Side-chain substitutions at the interface of a minibinder with the thioesterase YbgC

The starting design is a 93-residue minibinder that lies against its target, the acyl-CoA thioester hydrolase YbgC from Nitrospirota, through its first helix, its first strand and the loop between them.

Target sequence: MEVKIYYEDTDCGGVVYYANYLRYFERARTQYLEERGLSVAALMNEGTVFVVVHAEVEYRSPARYGDTLAIDTVVTDMSAASFTFAHVVKEKNSGRVIVEGSARLAATDGNGKVKRLDKAVVAALESGAPRSR

Starting design: GPFTTEDKLYAARAVFDLLLALLREGIRSESFRIRVFRPGGVLTFNIPFDPDAKTPEQVKEMLIRKGREVVASLGDPAPQPMLAEFERAVRAS

Backbone model:
């Protein structure tokens, strides 16, 4: 996923607001699932809601007005009811690492009760697993 | 330590920016870990959220308390004006 940085993404010094990376990560996770045949909206309508239970953000260097960011997203861990995304944000032209992040999401039934991941969800998440071949 | 006043101000800005976004967008998590990389090393903040903070006022007071803990952990008075600005922004939200 690519994000071009406009003035609205930055503070008065031209540095991207740190909180914007959380928004970029959320978009990247949604795109990851949709590319693998999972609609978050359809899962919600069927009674499955993914909630973030833990997040980590590592701010390594700033991004600035005019940068284009490349965001790579992978699944790094999975359990019966949860899974972890890892994100790496690089400046597209230089490859400079900007921010790294992770989020552990739990599947819930819409009332906040944890439920097991459906087989279709597991299959979709595993199709994007880290390189092993 | 190995961190300059500039490093501590940079880290405080990153943390306060994040905490305000969590409040304003209604983002919920049980915990957050924030690592801010500077030339002198890495500043790490572990921010467990109180699951019993349910009302908007309780969430705001929790975030103000977390902001104060962050500044105290830096051991430098320089971020105090940022903390005051953060507290005002939280209360105005």
């Amino acid at each position: 996923m690519e994000v071009k940085i406009y003035y609205e993404d930055t503070d008065c010094g031209g540095v991207v607001y740190y909180a914007n990376y959380l928004r970029y990560f959320e978009r990247a996770r949604t795109q990851y699932l949709e590319e693998r045949g999972l609609s978050v909206a359809a899962l919600m309508n069927e009674g499955t809601v993914f909630v973030v239970v833990h997040a980590e953000v590592e701010y390594r260097s700033p991004a600035r007005y005019g940068d284009t960011l490349a965001i790579d997203t992978v699944v790094t861990d999975m359990s019966a009811a949860s899974f972890t995304f890892a994100h790496v944000v690089k400046e597209k032209n230089s490859g400079r690492v900007i921010v790294e992040g992770s989020a552990r999401l739990a599947a819930t039934d819409g009332n906040g009760k944890v439920k097991r991941l459906d087989k279709a969800v597991v299959a979709a998440l595993e199709s994007g697993a880290p390189r092993s071949r | 330590g190995p961190f300059t006043t500039e490093d501590k101000l940079y880290a405080a800005r990153a943390v306060f920016d994040l905490l305000l976004a969590l409040l304003r967008e209604g983002i919920r998590s049980e915990s957050f870990r924030i690592r801010v990389f500077r030339p002198g090393g890495v500043l790490t903040f572990n921010i467990p959220f109180d699951p019993d903070a349910k009302t908007p006022e309780q969430v705001k007071e929790m975030l103000i308390r977390k902001g104060r803990e962050v500044v105290a952990s830096l051991g430098d008075p320089a971020p105090q004006p940022m903390l005051a600005e953060f507290e005002r922004a939280v209360r105005a939200s």

All structures and effects described here come from computational prediction rather than measurement, and real binding may differ.

The binder's helix rests on a target helix, with Y10, A14 and D17 against target Y18, L18 against target L22, A21 against target A19, and E25 in a salt bridge with target R23. From E30 to F37, the binder pairs through backbone hydrogen bonds with the target strand spanning V53 to Y59. Each variant is made from, and compared with, the best design so far, called the baseline.

1. With R28E in place, predicted binding is about the same as for the baseline. This loop position only grazes target V52, whether as arginine or glutamate, which may be why reversing its charge matters so little. R28 is retained.

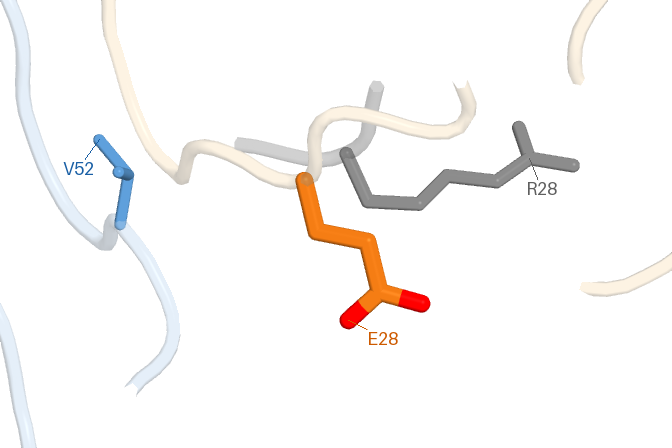
R28E beside target V52, with the old side chain in gray, the new one in orange and target residues in blue. Throughout, dashed lines are the polar contacts of just the one model drawn; the discussion ignores those that don't recur across predictions.

2. With F37Y, the binder is expected to hold the target about as firmly. Either ring lies against target E58, Y59 and R60. The added hydroxyl forms hydrogen bonds to target E58 and R60, and binder S29 settles against target V52, but these gains bring no evident advantage. F37 stays.

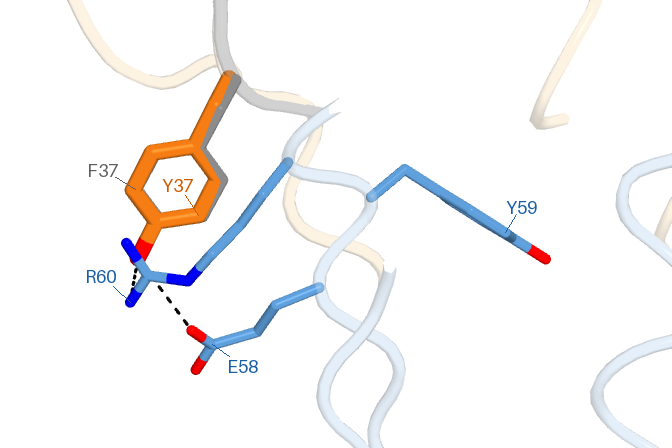
F37Y with target E58, Y59 and R60.

3. The substitution modeled here is S29P, and it appears to enhance binding greatly. Serine in this loop only brushes target V52 to A55, whereas proline packs against V52 and V53. Binder R13 also meets target Y18 and binder S31 gains a backbone hydrogen bond to target H54, although binder F32 loses its packing against target L22. Proline plausibly offers the valines a nonpolar surface while stiffening the approach to the strand. This variant becomes the baseline.

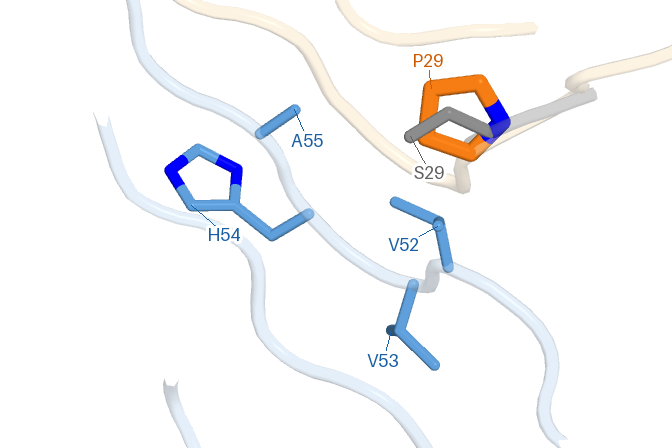
S29P with target V52, V53, H54 and A55.

4. When A14M/I34F is present, the binder's hold is predicted to loosen sharply. Helix residue 14 still contacts target Y18 and Y59, and strand residue 34 still contacts Y59, but binder R13 and F37 lose their packing on these respective tyrosines. The larger side chains may crowd their neighbors, though neither can be blamed alone. The pair is dropped.

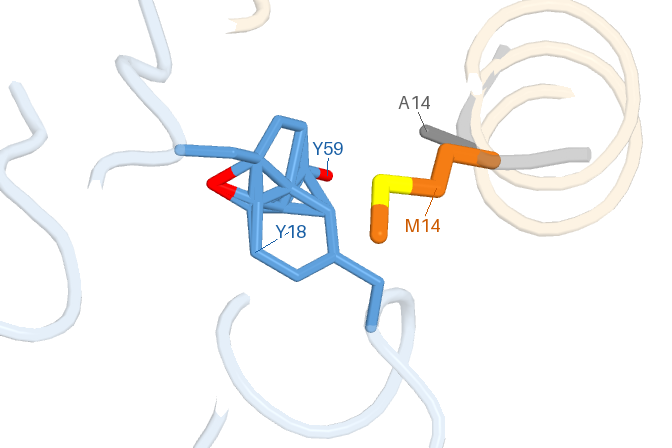
A14M with target Y18 and Y59.

5. The computed effect of D17E/A21Y on binding is favorable. On the binder's helix, the longer glutamate keeps the contact with target Y18, adds target Y17, and hydrogen-bonds to the backbone of target Y18 and A19. The new tyrosine covers target A19, L22 and R23, where alanine reached only A19. Binder Y10 loses its hydrogen bond to target Y18. Greater reach at either position could explain the gain, and both substitutions are carried forward.

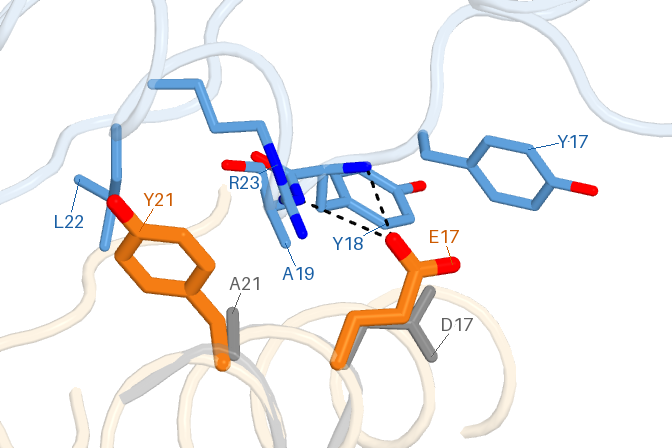
D17E/A21Y with target Y17, Y18, A19, L22 and R23.

6. With Y21G in place, predicted binding is weaker than for the baseline. Glycine leaves only faint contact with target A19 and L22, and binder E17 loses its hydrogen bond to target A19. Contacts gained by binder Y10, L22 and E25 do not compensate. Loss of the ring is a likely cause, perhaps compounded by glycine's tendency to destabilize helices. The binder keeps Y21.

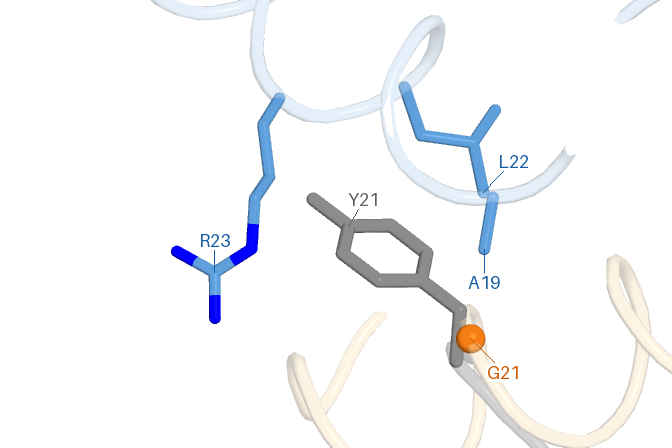
Y21G with target A19, L22 and R23.

7. With R35L, the modeled binder holds the target about as firmly as before. This strand residue gives up its salt bridge with target E58, but leucine packs against target E56 and E58 and preserves the backbone bonds to V57 and Y59. The charge pair seems dispensable, and the baseline is unchanged.

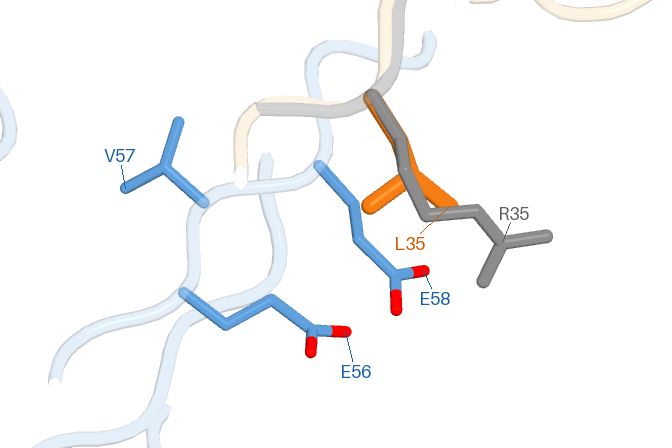
R35L with target E56, V57 and E58.

8. Modeling R33K suggests that it leaves binding essentially unaffected. Lysine maintains the strand's backbone bonds to target A55 and V57 and still lies against target E56, but without arginine's salt bridge. Such bridges often contribute little where water competes for the charges, which may apply here. R33 is retained.

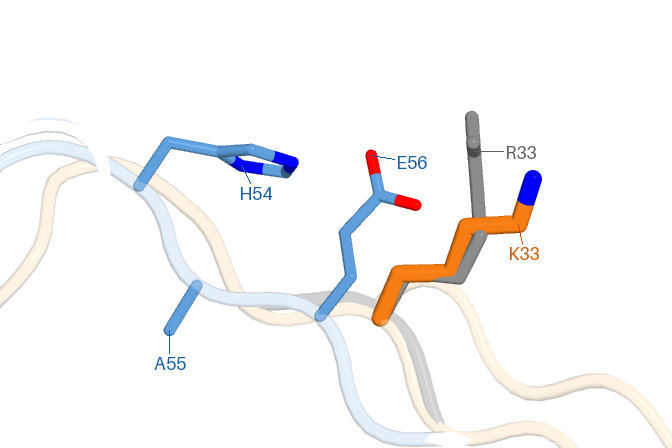
R33K with target H54, A55 and E56.

9. Given Y21F, the binder's grip is expected to stay much the same. Phenylalanine covers target A19, L22 and R23 as tyrosine does. Read alongside the glycine variant, this suggests that the ring does the work at this helix position and the hydroxyl is optional. The baseline keeps tyrosine.

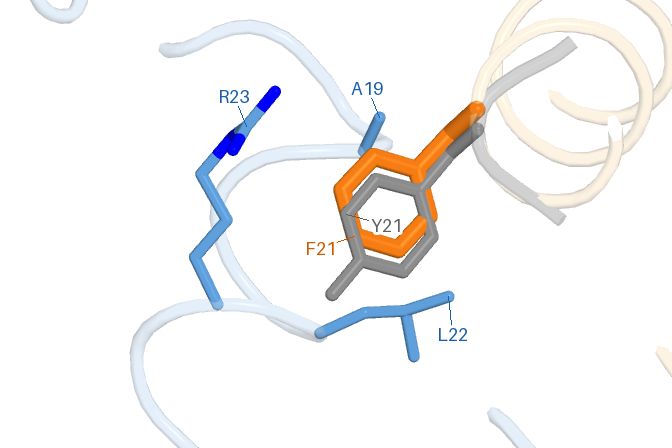
Y21F with target A19, L22 and R23.

10. For R35F, the predicted effect on binding is neutral. The ring rests against target E58 without arginine's salt bridge, while the backbone remains paired with target V57 and Y59. An aromatic side chain is thus tolerated, but it is not adopted.

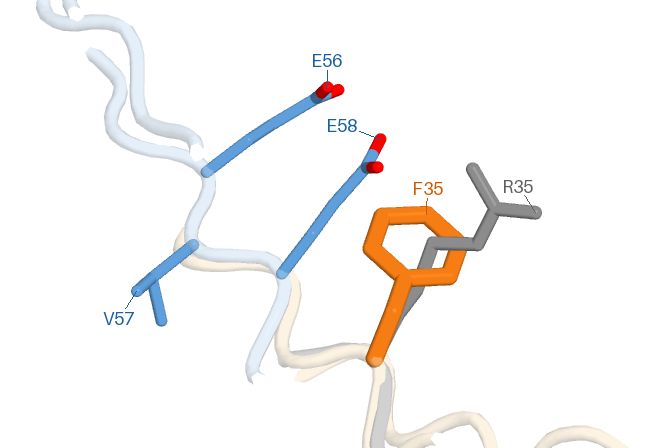
R35F with target E56, V57 and E58.

11. With L18Y/P29Y in place, computed binding is far weaker than for the baseline. In the helix, leucine contacts target L22 and Y59; tyrosine adds target Y18, A19 and V57 and a hydrogen bond to the backbone of target Y18. In the loop, tyrosine keeps target V52 but trades V53 for A55. The added contacts do not explain the decline. Crowding, loss of proline's rigidity or both may be responsible, and neither substitution is kept.

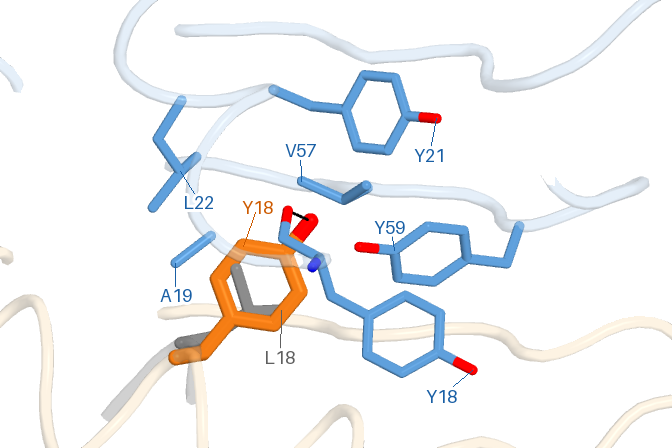
Binder substitution L18Y with target Y18, A19, Y21, L22, V57 and Y59.

12. With Y10V, the binder is predicted to hold the target more firmly. In the baseline this helix tyrosine has already lost its hydrogen bond and only skims target Y18, and valine does likewise. The contacts therefore offer no explanation for the gain. V10 joins the baseline.

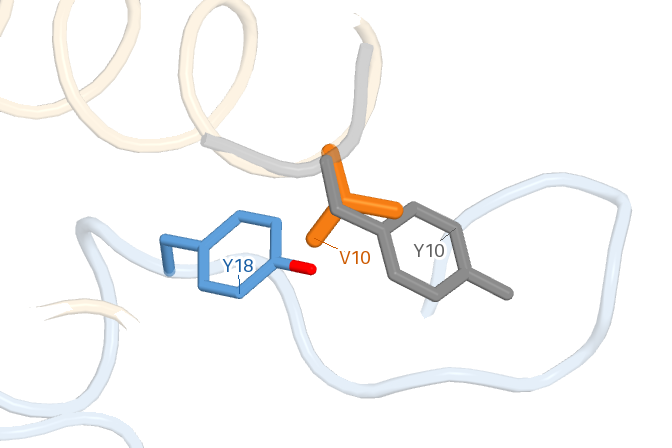
Y10V with target Y18.

13. The change modeled in this case is V36A, and it appears to make little difference to binding. Although it belongs to the pairing strand, this residue has only marginal contact with target Y59 before and after, so shortening it probably removes little from the interface. V36 stays.

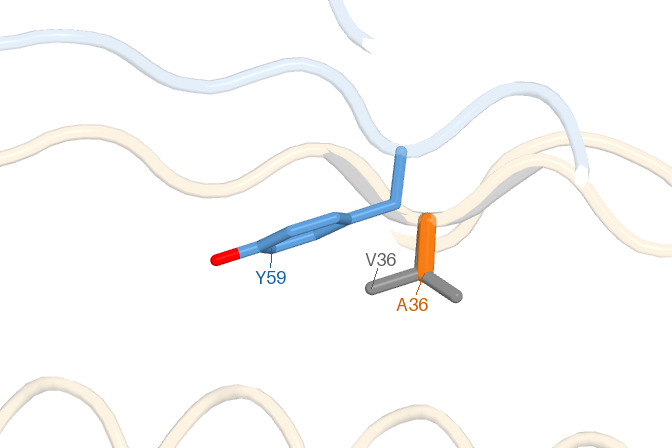
V36A with target Y59.

14. When R35N is present, the binder's predicted hold remains about level. Asparagine cannot form the salt bridge, yet it keeps the contact with target E58 and the backbone bonds to target V57 and Y59. A small polar residue seems to serve as well as the nonpolar ones, and the baseline stands.

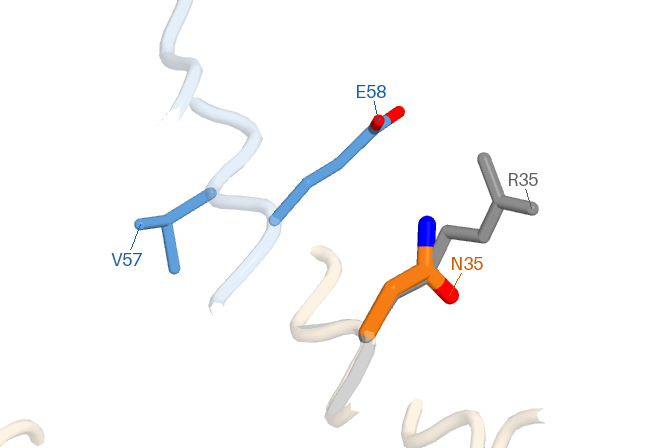
R35N with target V57 and E58.

15. The expected effect of S31Y on binding is negligible. At the start of the strand, serine hydrogen-bonds to target H54 and pairs with the backbone of target V53 and A55. Tyrosine keeps only the bond to A55 and instead leans on H54, so the packing may offset the lost polar contacts. S31 is retained.

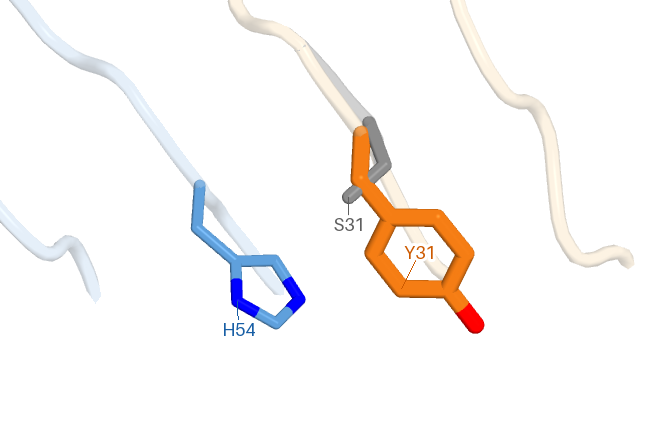
S31Y with target H54.

16. With L22V/F32D in place, modeled binding is much weaker than for the baseline. Binder F32, on the strand, packs against target L22, A55 and V57, whereas aspartate scarcely reaches target H54 and A55. Binder residue 22, on the helix, loses its slight contact with target L22, and binder I27 and P29 lose their packing on target V52 and V53, respectively. Replacing a ring with a charge beside a nonpolar patch is the likelier cause, although the substitutions are not separated. Both are discarded.

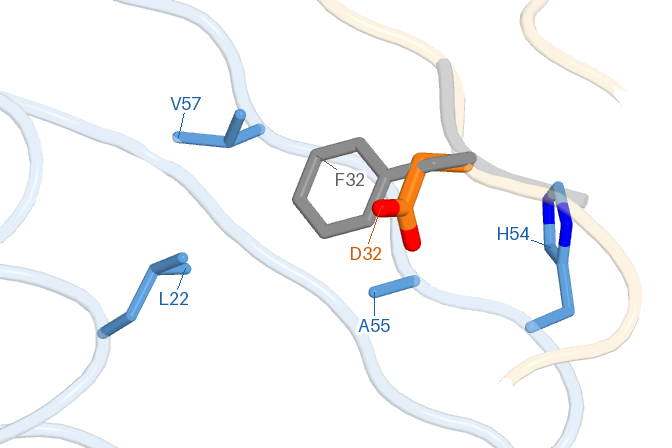
F32D with target L22, H54, A55 and V57.

17. With A14W/F32I, the binder is expected to hold the target less firmly. Tryptophan adds target V57 to alanine's contacts with Y18 and Y59, but isoleucine gives up the phenylalanine's packing and only grazes target H54 and A55. Binder L18 and I34 no longer pack against target Y59 and V57, respectively. Excess bulk at position 14, poor filling at 32 or both could account for this, and the pair is not kept.

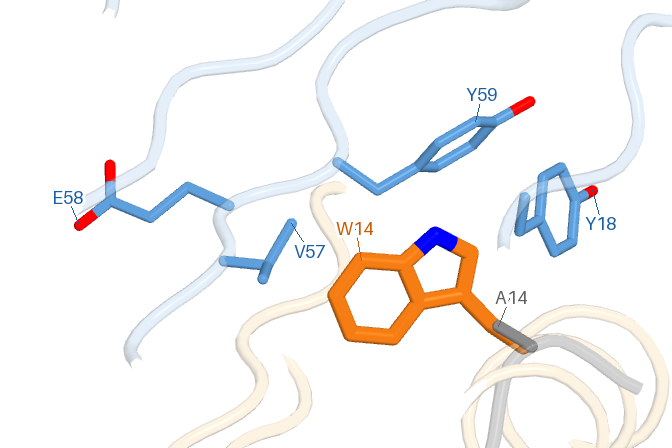
A14W with target Y18, V57, E58 and Y59.

18. For R35I, the computed effect on binding is neutral. Like leucine, isoleucine replaces the salt bridge with packing against target E56 and E58. Every residue tried here preserves the backbone bonds to target V57 and Y59, which probably matter more than side-chain identity. R35 remains.

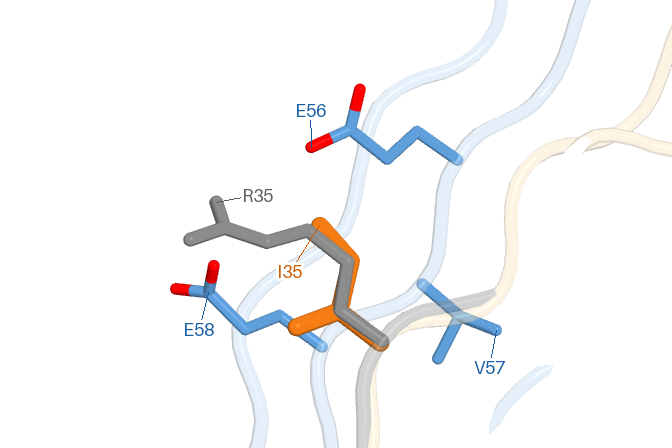
R35I with target E56, V57 and E58.

The best design overall carries Y10V/D17E/A21Y/S29P. It is predicted to bind far better than the starting design, and its interface is modeled with confidence.

Final design: GPFTTEDKLVAARAVFELLLYLLREGIRPESFRIRVFRPGGVLTFNIPFDPDAKTPEQVKEMLIRKGREVVASLGDPAPQPMLAEFERAVRAS

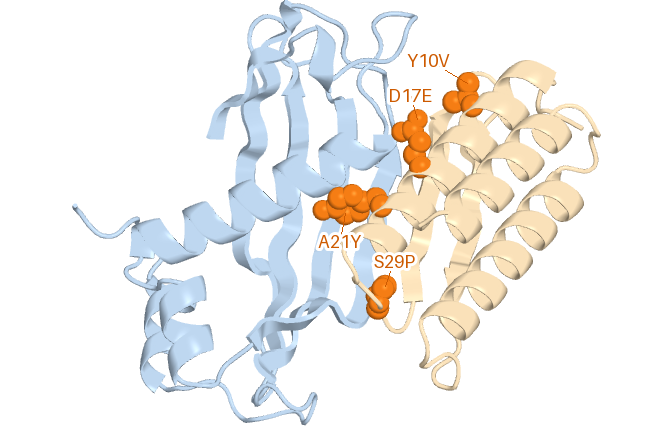
The final complex, with the target in pale blue, the binder in pale orange and the side chains that differ from the start as orange spheres.

Taken together, the predictions favor a binder that pairs its backbone with target V53 to Y59 and covers the neighboring nonpolar surface. Proline suits binder position 29, against target V52 and V53. On the binder's helix, they favor tyrosine or phenylalanine at 21, over target A19, L22 and R23, and valine over tyrosine at 10. Glutamate at 17 reaches the backbone of target Y18 and A19, although its own contribution is not isolated. Binder A14, L18, F32 and I34 supply nonpolar packing against target Y18, L22, A55, V57 and Y59.

The same predictions argue against glycine at binder position 21 and, on the evidence of paired substitutions only, against enlarging 14, 18 or 34, exchanging P29 for tyrosine, or replacing F32 with a charged or smaller residue. Binder positions 28, 31, 33, 35, 36 and 37 tolerate the alternatives tried, and neither salt bridge along the strand appears individually necessary. In these models, the target rewards intact strand pairing and well-fitted nonpolar side chains more than charge pairs or the sheer number of contacts.